Interviewer: The target is a Rid family hydrolase from Ramlibacter: MSRIERLPARAPGRSGGSAYKDLVFAVATADDRSVGLKGQAAQALAKIGELLMAQGSDRARILTASVYLADISQKADFEAAWSEWVTADPAEWPMRSCVQAGLPPGILVEVVAAGVRSAPVE

The starting binder is a nanobody, numbered sequentially along its chain: EVQLVESGGGLVQAGGSLRLSCAASGSTSISLAMRWYRQAPGKQRELVASIYLRGRTEYVDSVKGRFTISRDNAENTLYLQMNSLKPEDTAVYYCWDFVFNSGFAKYWGQGTQVTVSS

Co-folded model of the target and the binder:
């Protein structure tokens, strides 16, 4: 009996989100790669919010966020988008890691988040 | 594009029951989550109940044990069974559908009035 829930795949071999019991996971990058890091971050974070909501969570219930930047010297532009997106209540702020990583051409940021939801109804 | 039409509202005495329906039409999109919201006069619209892709449900505390959200995939219809109704349940009830198509989209129904008399 499977206990892992998955959002429908948007690409072969992977899903944008999955859940187990009260834990939910989401991953996103920007769809519009023609904009700079702040714009790509805003898009990725918006998608994270949507993916969390689709699984019964939201941005107020994030445990951890892993942020991968193509160029860490541009972290200030990411911080601007993050500050506009994260909730105003410090008690809701997630643990966050932000590091540099090799990303596909045109992708300036990738975000992975883990959050919580109410326990599954059996 | 998805269109949502609610029905089943009306006037009922406290302690009574109603069953709301929300028929979804127009699209073969995958529904990731469906919800009922309600809005009482002069108040903000509030979440009442949610149902997710694999049938997981959630309820606001004030309706737990009295309301049941369910879904009929064959009829493409969302339901809200409302039992033990209270005057505080008086509101316009809205159906909400969160779908995945070429992207994420959210749709609202027009609403159905529920009035619970004391």
């Amino acid at each position: 009996m499977s206990r892992i829930e998955r959002l429908p795949a948007r690409a072969p071999g992977r899903s944008g989100g999955s859940a187990y019991k009260d834990l939910v996971f989401a991953v996103a990058t920007a769809d519009d790669r023609s904009v700079g890091l702040k714009g790509q971050a805003a898009q990725a974070l918006a998608k994270i919010g949507e993916l969390l909501m689709a699984q019964g969570s939201d941005r107020a219930r994030i445990l951890t966020a892993s942020v991968y930047l193509a160029d860490i010297s541009q972290k200030a532009d990411f911080e601007a988008a993050w500050s506009e997106w994260v909730t105003a209540d410090p008690a809701e702020w997630p643990m966050r890691s932000c590091v540099q990583a090799g990303l596909p051409p045109g992708i300036l940021v990738e975000v992975v988040a883990a959050g919580v939801r109410s326990a599954p109804v059996e | 594009e998805v269109q949502l039409v609610e029905s089943g509202g009306g006037l009922v005495q406290a302690g009574g029951s109603l069953r709301l329906s929300c028929a979804a039409s127009g699209s073969t999109s995958i529904s990731l989550a469906m919800r009922w919201y309600r809005q009482a006069p002069g108040k903000q619209r509030e979440l009442v109940a949610s149902i997710y892709l694999r049938g997981r449900t959630e309820y606001v505390d004030s309706v737990k044990g009295r309301f049941t959200i369910s879904r009929d995939n064959a009829e493409n219809t969302l339901y809200l069974q409302m039992n033990s109704l209270k005057p505080e349940d008086t509101a316009v009830y809205y159906c909400w559908d969160f779908v995945f198509n070429s992207g994420f989209a959210k749709y609202w129904g027009q609403g159905t009035q529920v009035t619970v008399s004391s």

Designer: None of these binders has been made or tested, so every structure and outcome is computed.

Interviewer: Compare the variant carrying Arg54→Tyr and Phe104→Ile with the starting design, our baseline. Which binds more tightly?

Designer: The baseline is predicted to. Its Arg54, in CDR2, rests against the target's Glu5, and its Phe104, in CDR3, against Glu50 and Leu51 on a target helix. The variant has no reliable pose, so either substitution could be responsible.

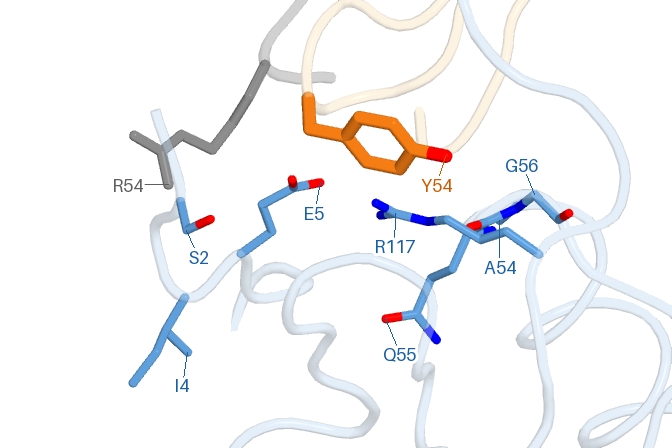
Arg54→Tyr is shown with target residues including Glu5 and Arg117, with the old side chain gray, the new one orange and the target's residues blue. Dashes in these pictures mark polar contacts in a single prediction; the description keeps to bonds found in a majority of the models.

Interviewer: Does Phe100→Leu raise binding?

Designer: It does in the prediction, and this variant becomes the baseline. Both side chains lie against the target's loop residue Arg10, so the contacts don't explain the gain. Perhaps the smaller leucine fits more easily along the arginine's hydrocarbon stem.

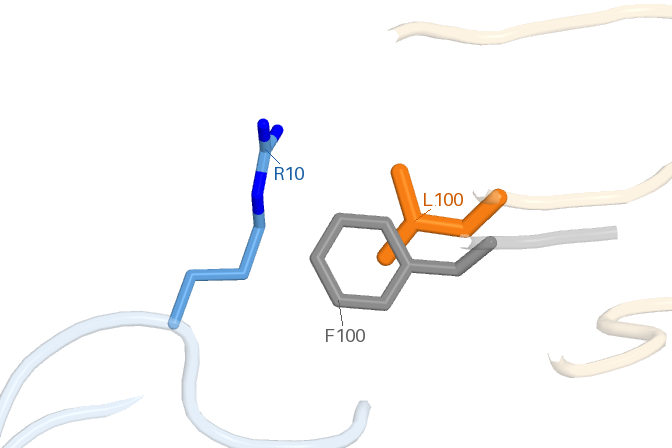
Phe100→Leu is shown with the target's Arg10.

Interviewer: Would Arg35→His with Thr57→Val compromise the binder's hold?

Designer: Yes, probably severely, so we drop both. The binder's Arg35, in CDR1, only grazes the target's Met53, and its Thr57, in CDR2, makes no consistent contact. The variant cannot be placed with confidence, and such sparse contacts leave the loss unexplained.

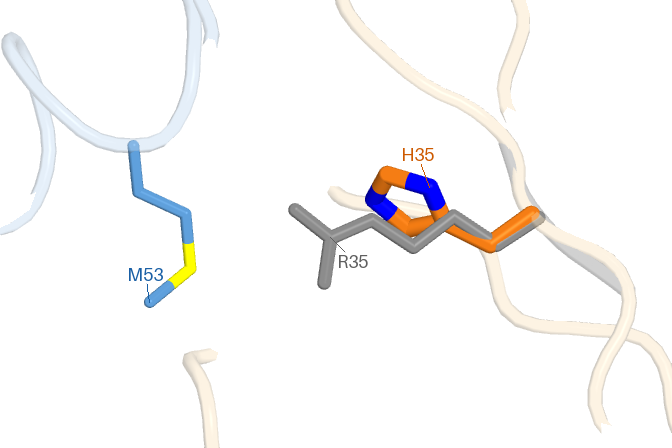
Arg35→His is overlaid on the earlier pose with the target's Met53.

Interviewer: How do Tyr52→Glu and Phe104→Asn affect recognition of the target?

Designer: Predicted recognition suffers badly, and the baseline stays. The binder's Tyr52, in CDR2, covers the target's Ala54, Gln55 and Gly56, where a helix ends, while Phe104 lies against Lys47, Glu50 and Leu51. No dependable pose emerges. Replacing both rings with smaller polar groups plausibly removes nonpolar packing, though their effects can't be separated.

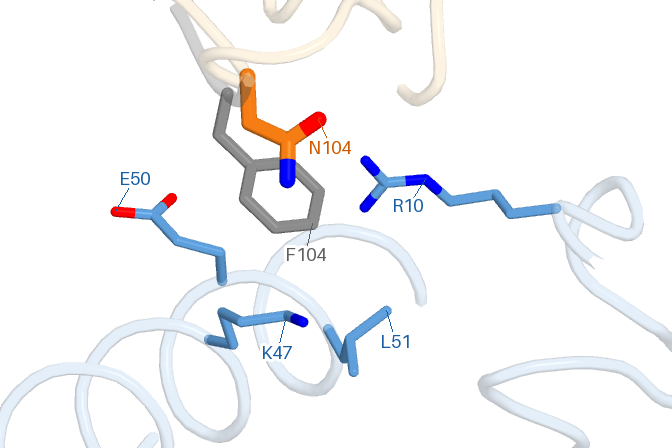
Phe104→Asn is overlaid on the earlier pose with the target's Arg10, Lys47, Glu50 and Leu51.

Interviewer: Which binds more tightly, the baseline or a variant with only Phe104→His?

Designer: The baseline, by a wide predicted margin, so phenylalanine stays. Histidine keeps a flat ring but is smaller and more polar, and the variant's pose is uncertain. I infer that the target's Leu51 and the stems of Lys47 and Glu50 need a hydrophobic partner.

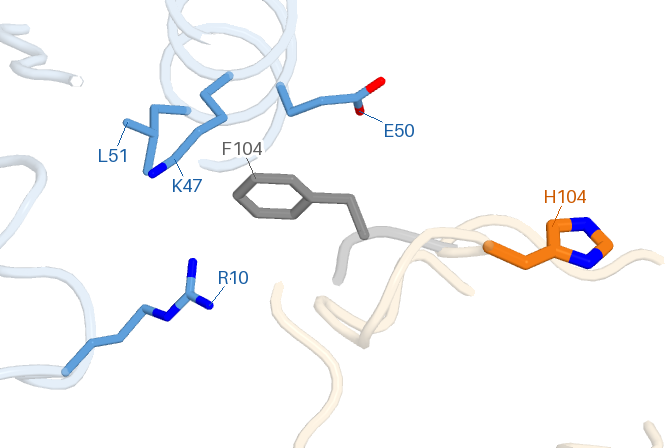
Phe104→His is overlaid on the earlier pose with the target's Arg10, Lys47, Glu50 and Leu51.

Interviewer: Do Tyr52→Ser, Glu58→Tyr and Phe104→Ser together raise binding?

Designer: No, they are predicted to lower it sharply, and none is kept. The binder's Glu58, in CDR2, merely brushes the target's Gly56 and Ser118. There is no trustworthy pose to inspect, but the serines are probably too small to cover what the rings did. The effect of Tyr58 itself is unknown.

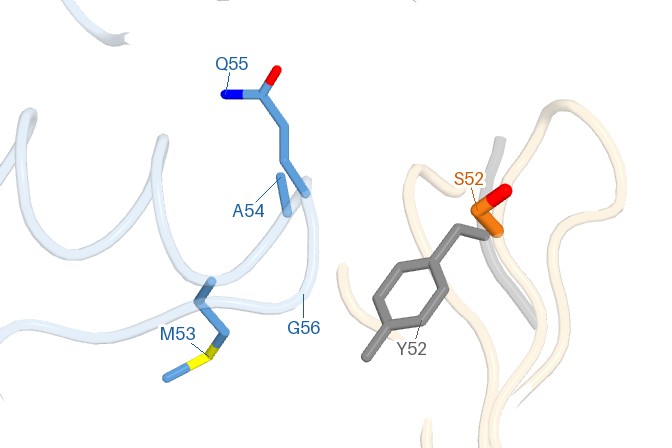
Tyr52→Ser is overlaid on the earlier pose with the target's Met53, Ala54, Gln55 and Gly56.

Interviewer: Would Lys106→Glu loosen the hold?

Designer: Very likely, and by a lot, so lysine stays. This CDR3 residue forms a salt bridge with the target's Glu50 and leans on Met53. The variant finds no convincing pose, presumably because an attraction between opposite charges becomes a repulsion between acids.

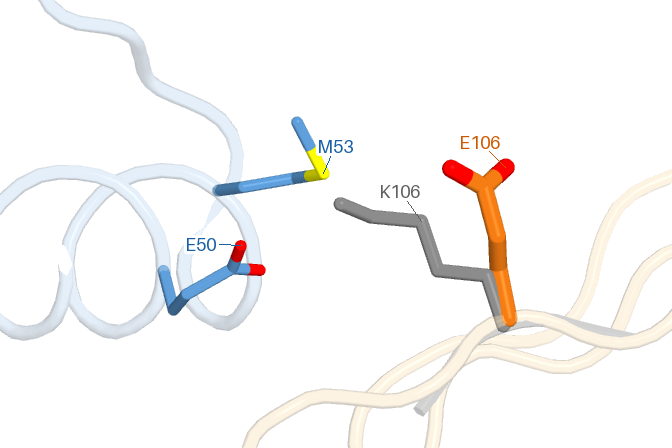
Lys106→Glu is overlaid on the earlier pose with the target's Glu50 and Met53.

Interviewer: Help me understand what Ile30→Gly does to recognition.

Designer: It looks essentially the same in the prediction, and we keep the baseline. Ile30, in CDR1, touches the target's Pro8, while glycine makes no lasting contact. That packing seems dispensable, perhaps because the binder's Leu32 and Leu53 also meet Pro8.

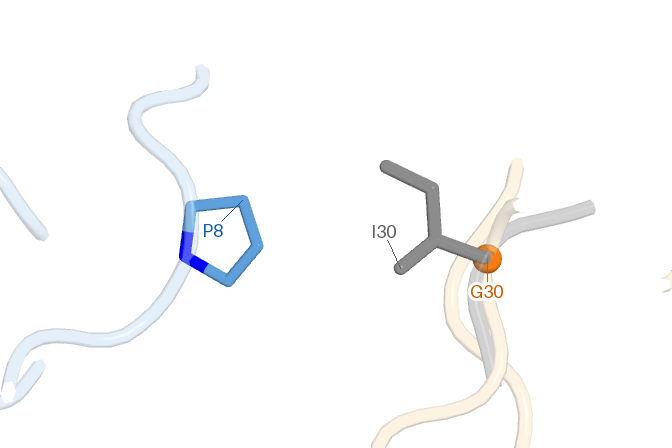
Ile30→Gly is shown with the target's Pro8.

Interviewer: Set Tyr52→Phe with Phe104→Met against the baseline. Which binds more tightly?

Designer: Neither; they are computed to be about equivalent, so the baseline stands. Phe52 covers the target's Ala54, Gln55 and Gly56 just as tyrosine does, suggesting that the hydroxyl matters little. Met104 loses the target's Lys47 but keeps Glu50 and Leu51, so a flexible hydrophobic chain can apparently replace that ring, at least in this pairing.

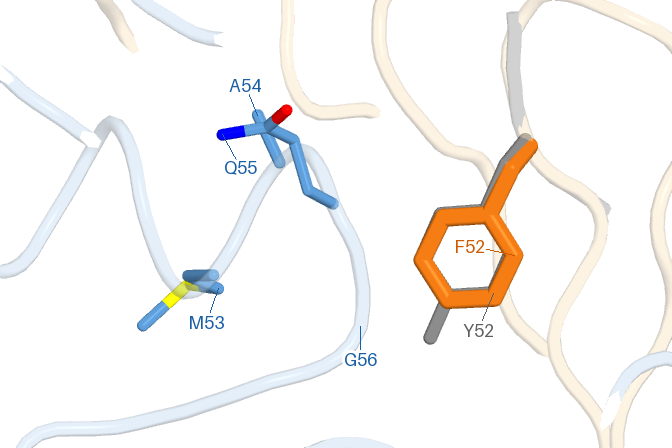
Tyr52→Phe is shown with the target's Met53, Ala54, Gln55 and Gly56.

Interviewer: Does Thr57→Ser raise binding?

Designer: It doesn't; predicted binding is flat, and threonine stays. Threonine has no regular partner on the target, and serine only skims Val121. Removing a methyl group at the edge of the interface seems to matter little.

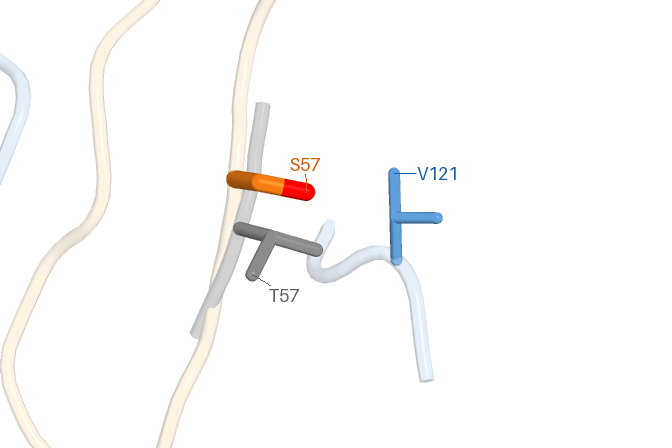
Thr57→Ser is shown with the target's Val121.

Interviewer: Would Tyr52→Leu compromise the hold?

Designer: Yes, the model predicts a large loss, so we keep tyrosine. Leucine is hydrophobic, yet gives no reliable pose. Since the variant with phenylalanine holds up, I infer that a flat aromatic face suits the shallow surface of the target's Ala54, Gln55 and Gly56 better than a branched chain.

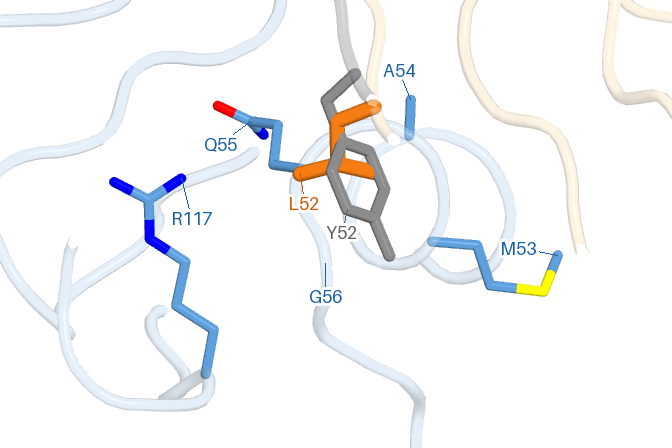
Tyr52→Leu is overlaid on the earlier pose with the target's Met53, Ala54, Gln55, Gly56 and Arg117.

Interviewer: What happens to recognition with Leu53→Trp and Asn101→Ser?

Designer: It is predicted to improve greatly, and both enter the baseline. In CDR2, Trp53 keeps leucine's contact with the target's Pro8 and adds a hydrogen bond to the backbone of Arg6, something leucine's side chain cannot offer. In CDR3, Asn101 has no stable contact, whereas Ser101 hydrogen-bonds through its backbone to the target's Arg10. Both engage the same target loop, and either or both could supply the gain.

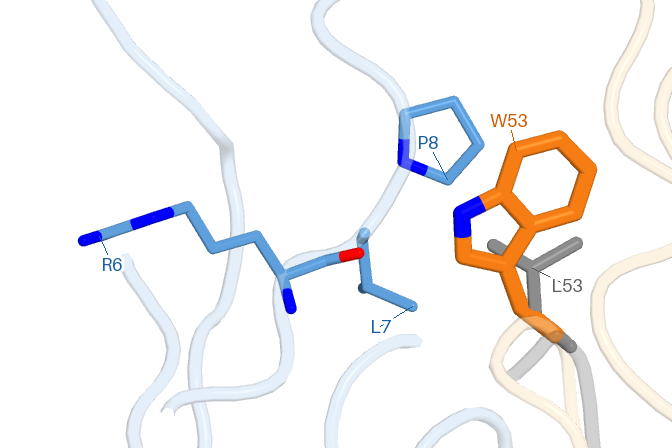
Leu53→Trp is shown with the target's Arg6, Leu7 and Pro8.

Interviewer: Which binds more tightly, this baseline or a variant with Arg35→Lys, Glu58→Arg and Lys106→Glu?

Designer: The baseline is expected to, by far, and it stays. Glu106 loses the salt bridge to the target's Glu50 and the contact with Met53. Lys35 now pairs with Glu50, while Arg58 only grazes the target's Met53, Ser57, Asp58 and Ser118.

The pose also shifts. The binder's Leu32 leaves Pro8 for Leu7 and Leu51, and its Tyr52 trades Gln55 and Gly56 for Met53. Lys106→Glu is the natural suspect, being damaging alone, and a salt bridge from elsewhere apparently fails to rescue this combination.

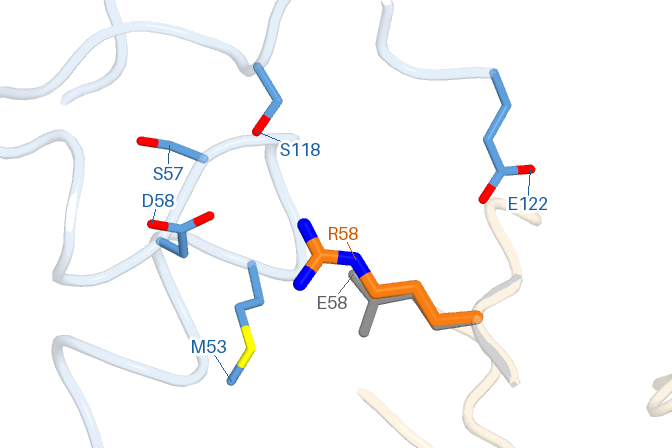
Glu58→Arg is shown with the target's Met53, Ser57, Asp58, Ser118 and Glu122, with the old binder overlaid on the new pose.

Interviewer: Does Arg56→Gly raise binding?

Designer: No, predicted binding falls steeply, so arginine stays. This CDR2 residue lies against the target's Glu5 and Arg117 and hydrogen-bonds to the backbone of Ser118. The glycine variant cannot be positioned with confidence. Those contacts seem to outweigh the repulsion from Arg117, although glycine may also loosen the binder's loop.

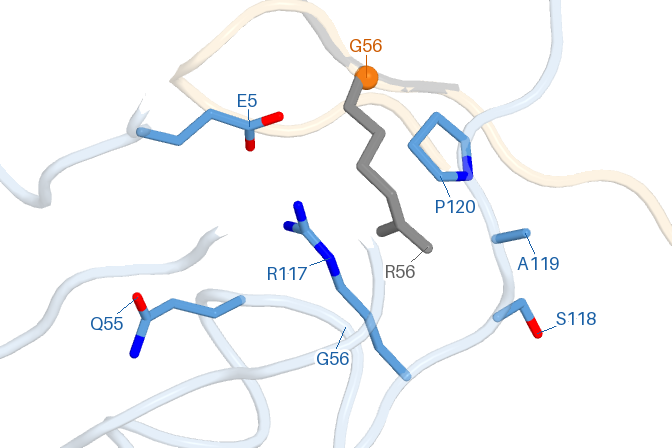
Arg56→Gly is overlaid on the earlier pose with target residues including Glu5, Arg117, Ser118 and Pro120.

Interviewer: Would Arg54→Ala weaken the hold?

Designer: Unlikely; it would probably tighten, and this variant becomes the baseline. Alanine still touches the target's Glu5, so a positive charge appears unnecessary here. Yet the binder's Trp53 loses its hydrogen bond to Arg6, and Trp96 its contact with Met53, so the contacts don't account for the gain. A small side chain may simply sit more comfortably.

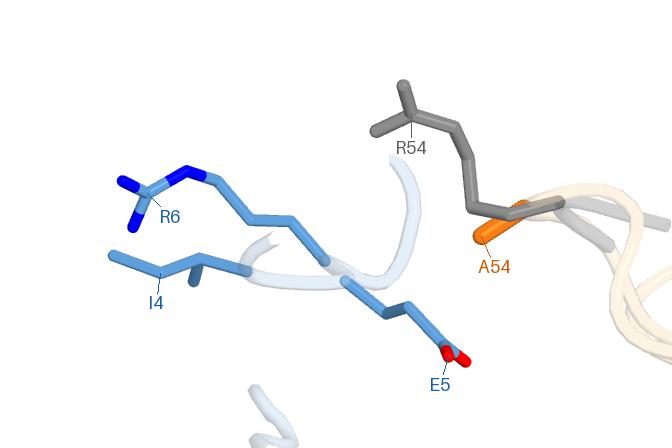
Arg54→Ala is shown with the target's Ile4, Glu5 and Arg6.

Interviewer: How do Met34→Gln, Ser102→Asp and Lys106→Arg affect recognition?

Designer: Predicted recognition improves, and all are kept. Position 34, in CDR1, makes no persistent contact before or after, and Asp102, in CDR3, gives up serine's faint touch on the target's Arg10. Arg106 preserves the salt bridge with Glu50 but no longer leans on Met53, and the binder's Phe104 loses Lys47. No new contact explains the gain, and no single substitution can take the credit.

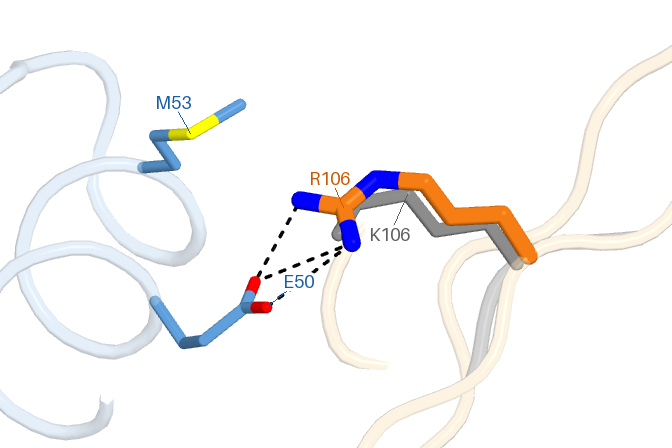
Lys106→Arg is shown with the target's Glu50 and Met53.

Interviewer: Which design is best overall?

Designer: That last variant, which has a confidently modelled interface and is predicted to bind far better than the start. It carries Met34→Gln, Leu53→Trp, Arg54→Ala, Phe100→Leu, Asn101→Ser, Ser102→Asp and Lys106→Arg.

Its sequence is: EVQLVESGGGLVQAGGSLRLSCAASGSTSISLAQRWYRQAPGKQRELVASIYWAGRTEYVDSVKGRFTISRDNAENTLYLQMNSLKPEDTAVYYCWDFVLSDGFARYWGQGTQVTVSS

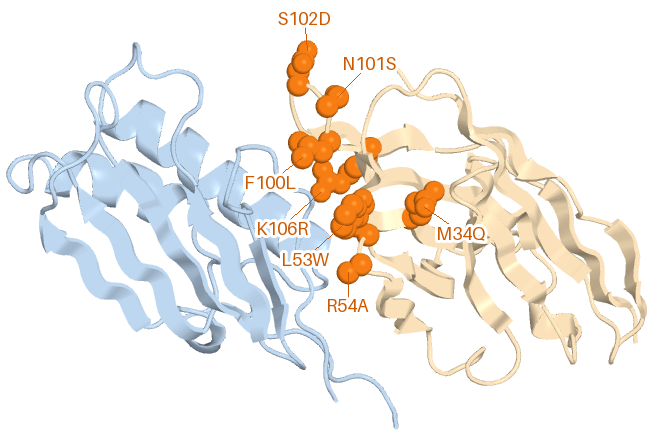
The final complex is shown with the target pale blue, the binder pale orange and the side chains that differ from the start as orange spheres.

Interviewer: What does this target want from a binder?

Designer: Along the target's helix, the predictions favor an aromatic ring at binder position 52 over Ala54 to Gly56, a sizeable hydrophobic side chain at 104 against Glu50 and Leu51, and a positive charge at 106 facing Glu50. The binder's Phe98 and Leu32 also pack against this helix, but neither is varied.

At the target's loops, they favor Arg56 reaching the Ser118 backbone, Ala54 beside Glu5 and Leu100 against Arg10, along with the pairing of Trp53 on Leu7 and Pro8 and Ser101 at Arg10. Binder positions 30 and 57 tolerate smaller residues. The predictions argue against losing the ring at 52, placing a polar residue at 104 or an acid at 106, and cutting Arg56 back to glycine.